# Shaping a minibinder against a Trinickia DUF2844 protein

An arginine stands at the end of a glycine-rich strand in the target, a DUF2844 domain-containing protein from Trinickia. Beside it lies a largely hydrophobic surface, on which a helical minibinder of 69 residues was modelled. All structures and binding effects described here were computed, so however plausible, they remain predictions.

Target sequence: MRITRIAACAATVAFCFTSTAYAALGGSPSTPANLHPTASASVATQAGSGYSVNVTTFSDGLVVREYVANGAVFGVSWSGPSMPDLTVLFGSYYAPLQQGASDYRKANGGLSMVIVNQAGLVAQVGGRAGAFSGHAYLPNALPSGVAASAIQ

Starting binder: SEEERRKLYDKYRKESLKELEKVLEELKKKPNKNEEEIKITEEDIELLKKNPFSPFAKSLFLFIKFVLN

A model of the two together, with the target as the first chain:
């Protein structure tokens, strides 16, 4: 008797990251590969007073910080020679970011910086070749005793 | 492939230069107000011209597209 068993046990380790693709701001911390797929990443967590900070350092020198309280990102910042994917980082706040950037540019011209303050979002996005930076926060989600200046 | 990456980065560079030069022209209409922005924009243009295969071309292109909407 010949047992030709293809024990193709696909061990279906479906890690269901069934988490909806939460954008960082207002949701869960982002997945580094979604945030900046062209570079490898290491993640470290730093403690703050009433919050934690996920610090993601990418191999190309990009650093992204996500400020977390109560399981939700209330602030973000980044700096480096590259840009993170802002659609991933801002999520549902990307639309007010775009609108505010358009408004700022109509009023001020130039490219190197935009400032946004609308729809419960405060953000600054800036850069030039090889040196990008920015930060954002949700004023209504800042933990008690945490100043906006902590997001840097 | 590396050949596809080079072509894509050349596209990023060329499109970024086109937009940066448009913005520079607008900024120069009020040169005293826009002095620092003119300087930054000129430096970006020079970097892209000097380095035809700049490793920063993708991020600069994406940043420009974000700002210009």
């Amino acid at each position: 008797m010949r047992i030709t068993r293809i024990a193709a046990c696909a061990a279906t380790v479906a890690f269901c990251f069934t988490s909806t693709a939460y954008a960082a701001l207002g949701g869960s911390p982002s997945t580094p590969a979604n945030l900046h797929p062209t570079a490898s990443a290491s993640v470290a967590t730093q403690a703050g007073s009433g919050y934690s900070v996920n610090v993601t350092t990418f191999s190309d020198g990009l650093v992204v910080r996500e400020y977390v309280a109560n399981g939700a990102v209330f602030g973000v910042s980044w700096s480096g020679p590259s840009m993170p994917d802002l659609t991933v980082l801002f999520g549902s706040y990307y639309a007010p970011l775009q609108q505010g950037a358009s408004d700022y540019r109509k009023a001020n011209g130039g490219l190197s910086m935009v400032i946004v303050n609308q729809a419960g979002l405060v953000a600054q996005v800036g850069g030039r070749a090889g040196a990008f930076s920015g930060h954002a926060y949700l004023p209504n989600a800042l933990p008690s005793g945490v100043a906006a200046s902590a997001i840097q | 492939s590396e050949e596809e990456r080079r072509k894509l980065y050349d596209k990023y560079r060329k499109e970024s230069l086109k937009e940066l030069e448009k913005v520079l022209e607008e900024l120069k209409k009020k040169p005293n107000k826009n002095e620092e922005e003119i300087k930054i924009t000129e430096e970006d243009i020079e970097l892209l011209k000097k380095n035809p295969f700049s490793p920063f071309a993708k991020s600069l292109f994406l940043f420009i597209k974000f700002v210009l909407n």

The binder's third helix laid Phe63 across the target's Val125, Gly126 and Gly127, and Phe66 against a nonpolar patch including Leu86, Tyr94 and Leu97. Its second helix paired Glu43 with that arginine, Arg128. Every mutation below was in the binder, and each candidate was compared with the incumbent, the best design up to then.

## The binder's tail and the edges of the site

The first candidate combined Tyr9Leu, Asn34Asp and Asn69Gly, and predicted binding was essentially unchanged. Positions 9 and 34 had no steady target contact before or after. Glycine gave up the terminal asparagine's hydrogen bond to the target's Gln98, which binder Phe66 now touched. The starting design stayed.

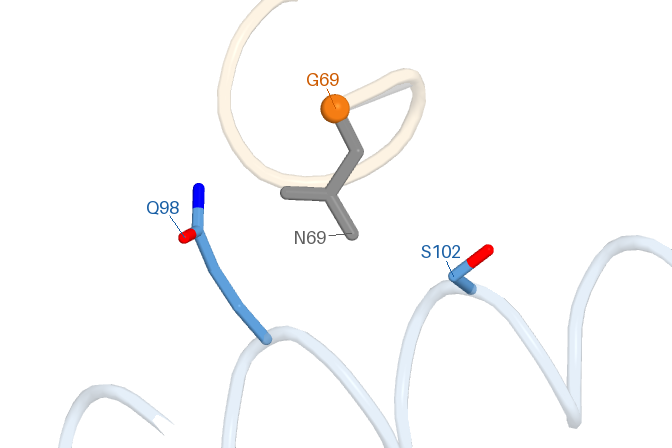
Asn69Gly near target Gln98 and Ser102, with the old side chain gray, the new one orange and target residues blue. Here and below, any dashes link polar atoms that lie close in one sampled model; some don't hold up in repeat predictions, and the text doesn't count them.

Leu27Arg, Phe56Tyr and Leu68Met together had a strongly negative predicted effect. Leu27 had grazed the target's Gly110, Phe56 had rested on Pro81 and Gly130, and Leu68 on Arg105 and Leu111. The mutant could not be placed reliably, leaving no new contacts to interpret.

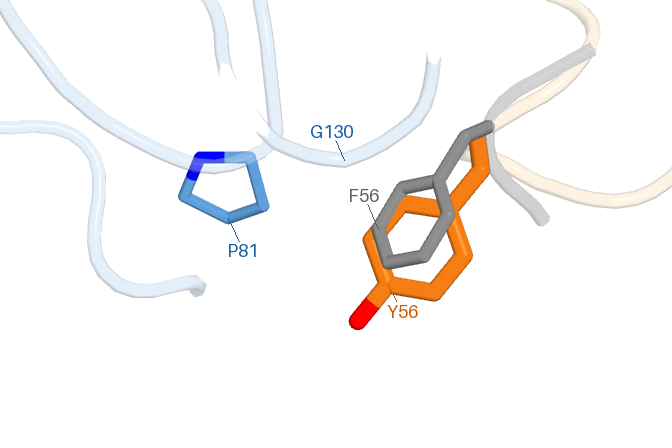
Phe56Tyr with target Pro81 and Gly130.

With Glu37Leu, Phe56Tyr and Ser59Pro, predicted affinity was lower. Glu37 had hydrogen-bonded to the backbone of target Leu111 and Ser112 and to the serine's side chain, which leucine cannot do. Proline lost Ser59's bond to the backbone of target Met83, and Tyr56 traded Pro81 for Ala129. Losing those polar anchors was a likely cost, though no mutation was isolated.

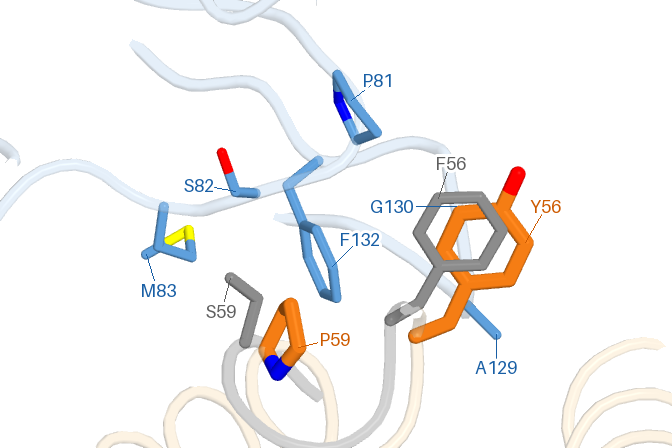
Ser59Pro and Phe56Tyr with target Pro81, Ser82, Met83, Ala129, Gly130 and Phe132.

Next came Leu27Glu, Lys58Glu and Asn69Gly, which reduced predicted binding. Glu27 skimmed target Gly110 as leucine had, position 58 lost its faint contact with target Thr38, and the bond to Gln98 disappeared. Binder Leu60 also left target Ala129, while other contacts formed. These small shifts offered no clear explanation.

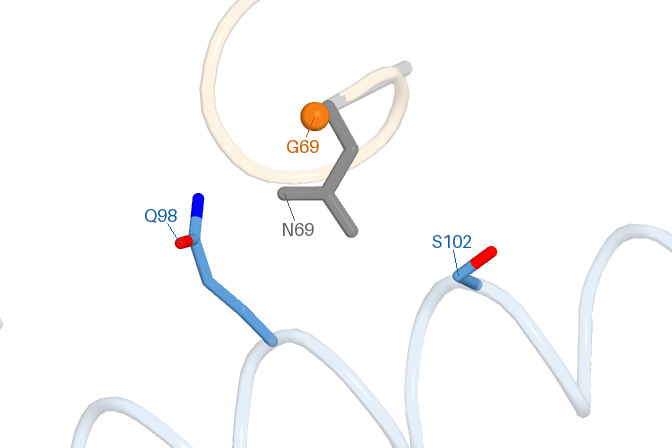
Asn69Gly beside target Gln98 and Ser102.

## The third helix and its surroundings

Predicted affinity was far lower for Leu27Ile, Leu60Asn and Leu68Met, and no dependable complex emerged. Leu60 had covered the target's Ala129 and Phe132, where a polar amide would plausibly sit badly. However, both candidates that could not be placed carried Leu68Met and a change at position 27, so Asn60 was not the only suspect.

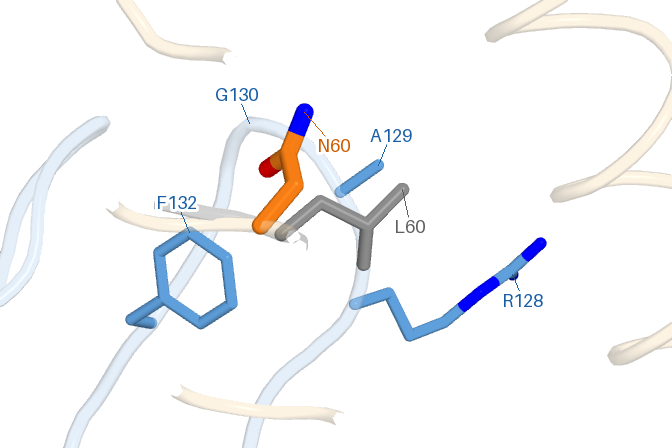
Leu60Asn with target Arg128, Ala129, Gly130 and Phe132.

Phe56Tyr, Lys58Tyr and Asn69Gly sharply reduced predicted binding. Tyr56 kept phenylalanine's contacts with target Pro81 and Gly130, Tyr58 found no steady partner, and Gly69 only brushed Gln98. Binder Leu60 again left Ala129. The contacts did not account for so large a drop, although Phe56Tyr had now appeared in three losing candidates.

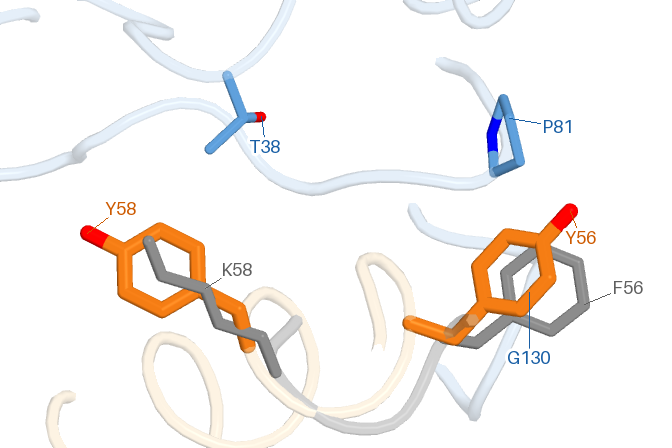
Phe56Tyr and Lys58Tyr with target Thr38, Pro81 and Gly130.

Alone, Leu27Tyr had a negative predicted effect. The ring pressed on target Gly110, which leucine had hardly reached, and binder Asp44 gained a salt bridge to Arg128. Yet binder Ile40 left target Ser112, and Leu47 left Ala129. The bulky ring may have nudged the second helix, so that a closer local contact did not mean a better overall fit.

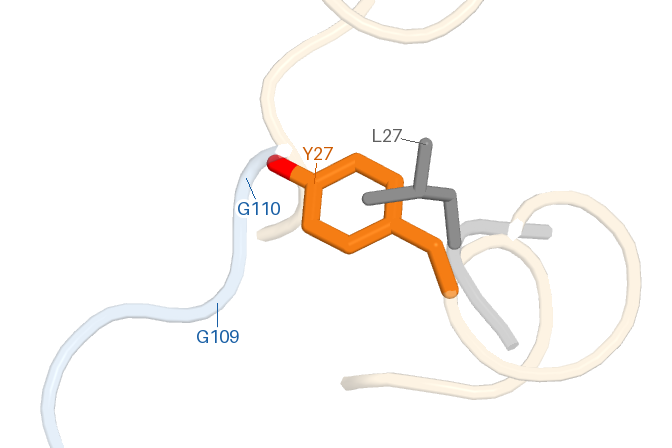
Leu27Tyr against target Gly109 and Gly110.

For Phe63His, Val67Phe and Asn69Thr, predicted affinity was much lower. Histidine hydrogen-bonded to the backbone of target Leu111 but lost phenylalanine's packing on Leu111, Ser112 and Val125. Phe67 reached beyond valine's partners to target Arg105 and Met113, while binder Leu68 came off Leu111. Thr69 kept the Gln98 bond. A more polar ring in the center, crowding beside it, or both could have been responsible.

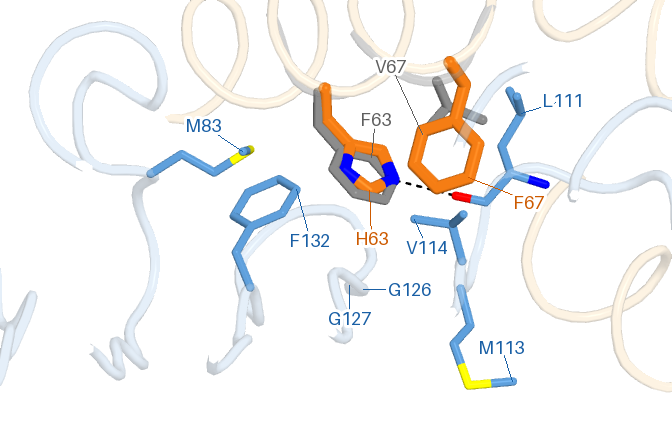
Phe63His and Val67Phe with target Met83, Leu111, Met113, Val114, Gly126, Gly127 and Phe132.

## Outlying positions and the rim near Gly110

Tyr9Leu by itself improved predicted binding and became the incumbent. Neither side chain at this first-helix position made steady contact with the target, so the interface did not explain the gain. Leucine favors helices and may have suited the binder's own fold. In the first candidate, its companions had apparently masked the benefit.

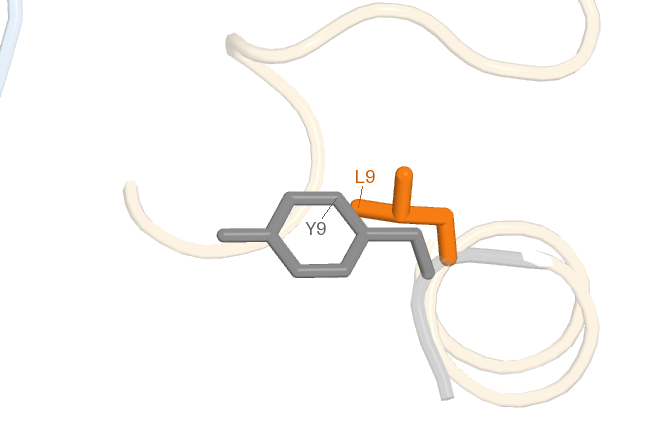
Tyr9Leu, with no target residue close enough to draw.

Leu62Met left predicted affinity about level. Leucine at this third-helix position had no steady target partner, and the longer methionine just reached Pro84, seemingly too lightly to matter. It was not kept.

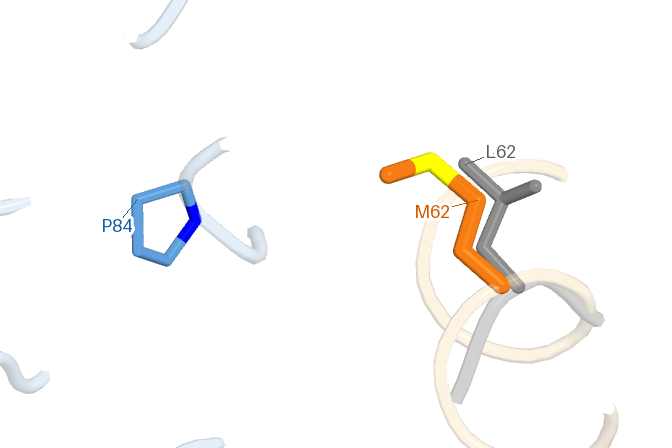
Leu62Met near target Pro84.

The predicted effect of Leu27Glu, Leu47Ala and Phe53Gly was positive, and all three were carried forward. Glu27 had no steady contact with target Gly110, Ala47 only grazed Ala129 where leucine had packed, and loop position 53 remained off the interface. Binder Glu26 also lost a salt bridge to target Arg105, and Phe66 left Leu86. Contacts therefore could not explain the gain; shedding exposed hydrophobic groups or easing the loop with glycine might have helped.

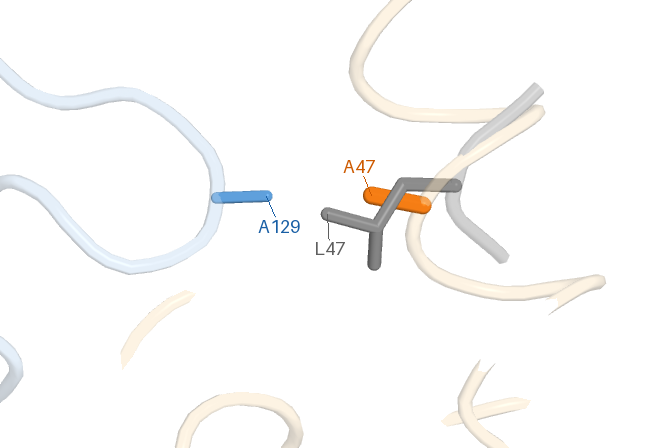
Leu47Ala beside target Ala129.

Adding Glu19Leu, Lys30Arg and Lys58Glu gave higher predicted affinity and a new incumbent. Leu19 stayed clear of the target, and Glu58 brushed target Thr38 as lysine had. Arg30 lay against target Gly109, which lysine had scarcely met; a flat guanidinium group can cover the backbone that glycine leaves exposed. Binder Glu27 gained a hydrogen bond to the Gly110 backbone, and Phe66 regained Leu86. A snugger rim may have contributed, but the credit belonged to the set. Both Glu27 and Glu58 had earlier been part of a losing combination.

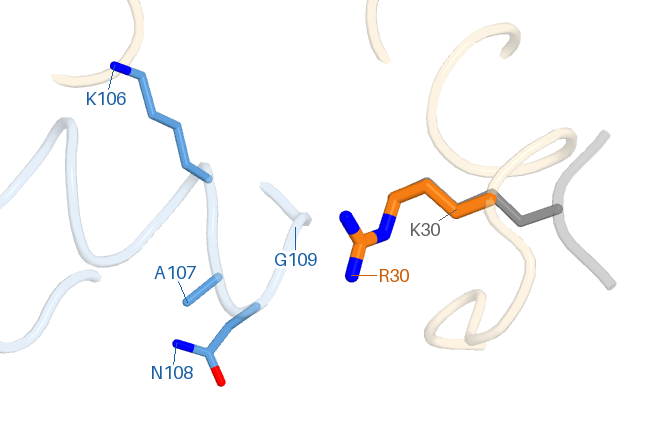
Lys30Arg along target Lys106, Ala107, Asn108 and Gly109.

Reversing a second-helix charge with Glu36Lys made little difference to predicted binding. Unlike its neighbor Glu37, this position had no steady target contact with either side chain. The incumbent stood.

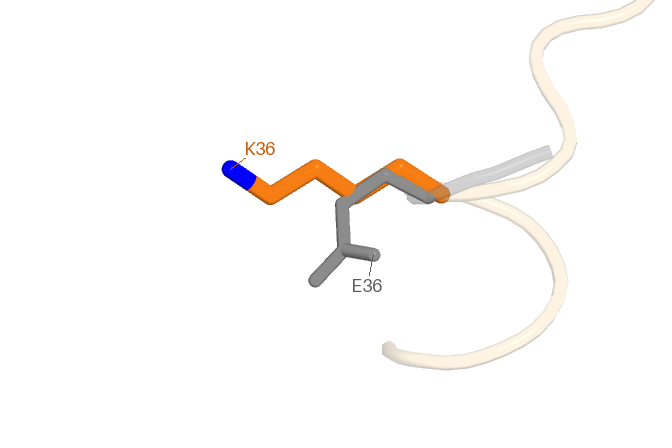
Glu36Lys, with no target residue within drawing range.

Asn69Gly, now on its own, was also about neutral for predicted affinity and was not adopted. It removed a hydrogen bond to the backbone of target Gln98, suggesting that this bond from a flexible chain end was worth little.

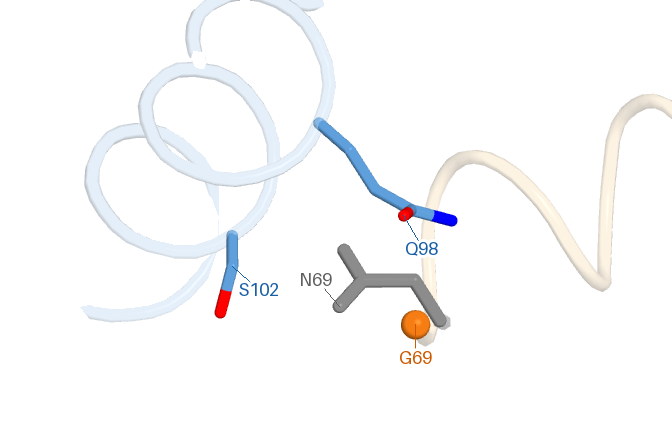
Asn69Gly with target Gln98 and Ser102.

## Around Met83 and the Arg128 strand

Glu43Gln, Ser59Met and Phe63Tyr reduced predicted binding severely. Glutamine turned the salt bridge with target Arg128 into a hydrogen bond. Met59 still touched Ser82, Met83 and Phe132 but lost serine's bond to the Met83 backbone. Tyr63 retained most of the central packing and bonded to the backbone of target Leu111, Ser112 and Gly127. Those new bonds evidently did not rescue the combination.

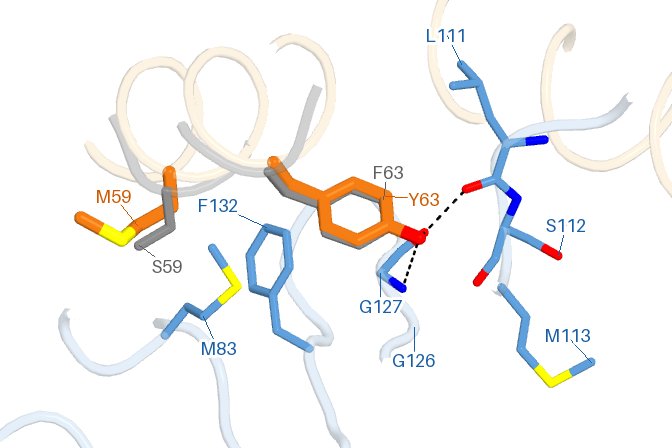
Phe63Tyr and Ser59Met with target Met83, Leu111, Ser112, Met113, Gly126, Gly127 and Phe132.

Ile40Glu, Ser59Gln and Asn69Leu likewise had a large negative predicted effect. Isoleucine had packed on target Ser112 and Arg128, whereas Glu40 hardly touched the arginine despite its opposite charge. Gln59 kept the backbone bond to Met83 but no longer packed on it, and Leu69 exchanged the Gln98 bond for a faint contact with Arg105. Binder Glu37 and Phe56 also lost packing. Position 40 may need a nonpolar side chain, and position 59 may have little room.

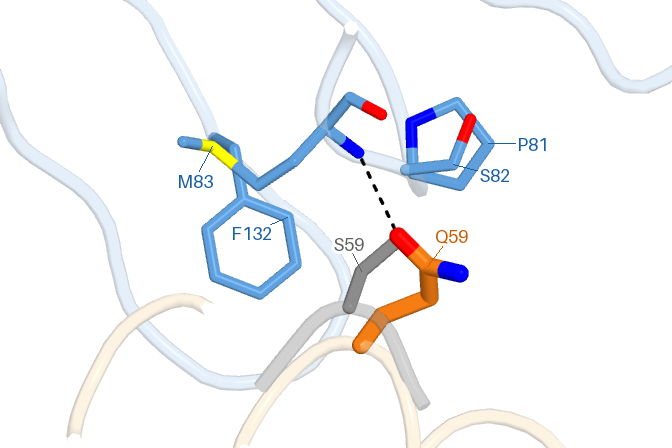
Ser59Gln among target Pro81, Ser82, Met83 and Phe132.

With Val23Ile, Ile40Leu and Phe63Tyr, predicted binding held roughly steady, and the incumbent remained. Ile23 rested on target Leu111 as valine had, and Leu40 kept Arg128 but lost Ser112. Tyr63 again bonded to the target backbone, now including Met113, while binder Asp44 gained a salt bridge to Arg128 and Leu68 left Leu111. Tyrosine could thus be accommodated, which pointed toward Gln43 or Met59 in the earlier drop.

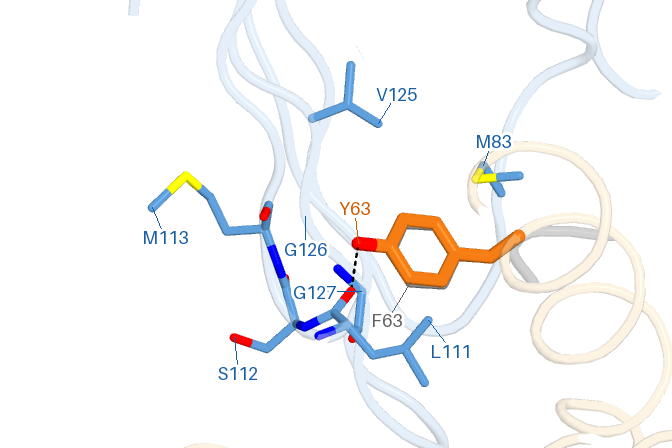
Phe63Tyr with target Met83, Leu111, Ser112, Met113, Val125, Gly126 and Gly127.

## The interface as a whole

The best design carried Tyr9Leu, Glu19Leu, Leu27Glu, Lys30Arg, Leu47Ala, Phe53Gly and Lys58Glu. Its predicted affinity was far higher than the starting binder's, and its interface was modelled with confidence.

Final binder: SEEERRKLLDKYRKESLKLLEKVLEEEKKRPNKNEEEIKITEEDIEALKKNPGSPFAESLFLFIKFVLN

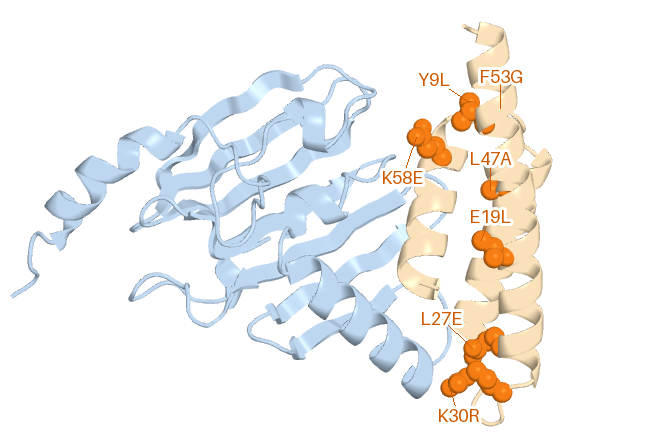
The final complex, with the target pale blue, the binder pale orange and side chains that differ from the start as orange spheres.

The predictions favored a hydrophobic third helix, with phenylalanine, or possibly tyrosine, at binder position 63 over the target's glycine-rich strand. Around it, the best design kept Phe56, Leu60, Phe66, Val67 and Leu68, although none was tested alone. The favored polar anchors were binder Glu37 at target Leu111 and Ser112, a small Ser59 at the Met83 backbone, and Glu43 at Arg128, with nonpolar position 40 and Asp44 alongside. Glu27 and Arg30 suited the target's Gly109–Gly110 rim, while the binder's terminal asparagine seemed dispensable.

The predictions disfavored tyrosine at binder position 27. They also disfavored combinations that stripped the polar anchors, replaced Ser59, put polar residues at 40 or 60, paired His63 with Phe67, or included Tyr56 or Met68. The gains came from preserving the center while adjusting the rim and positions away from the target.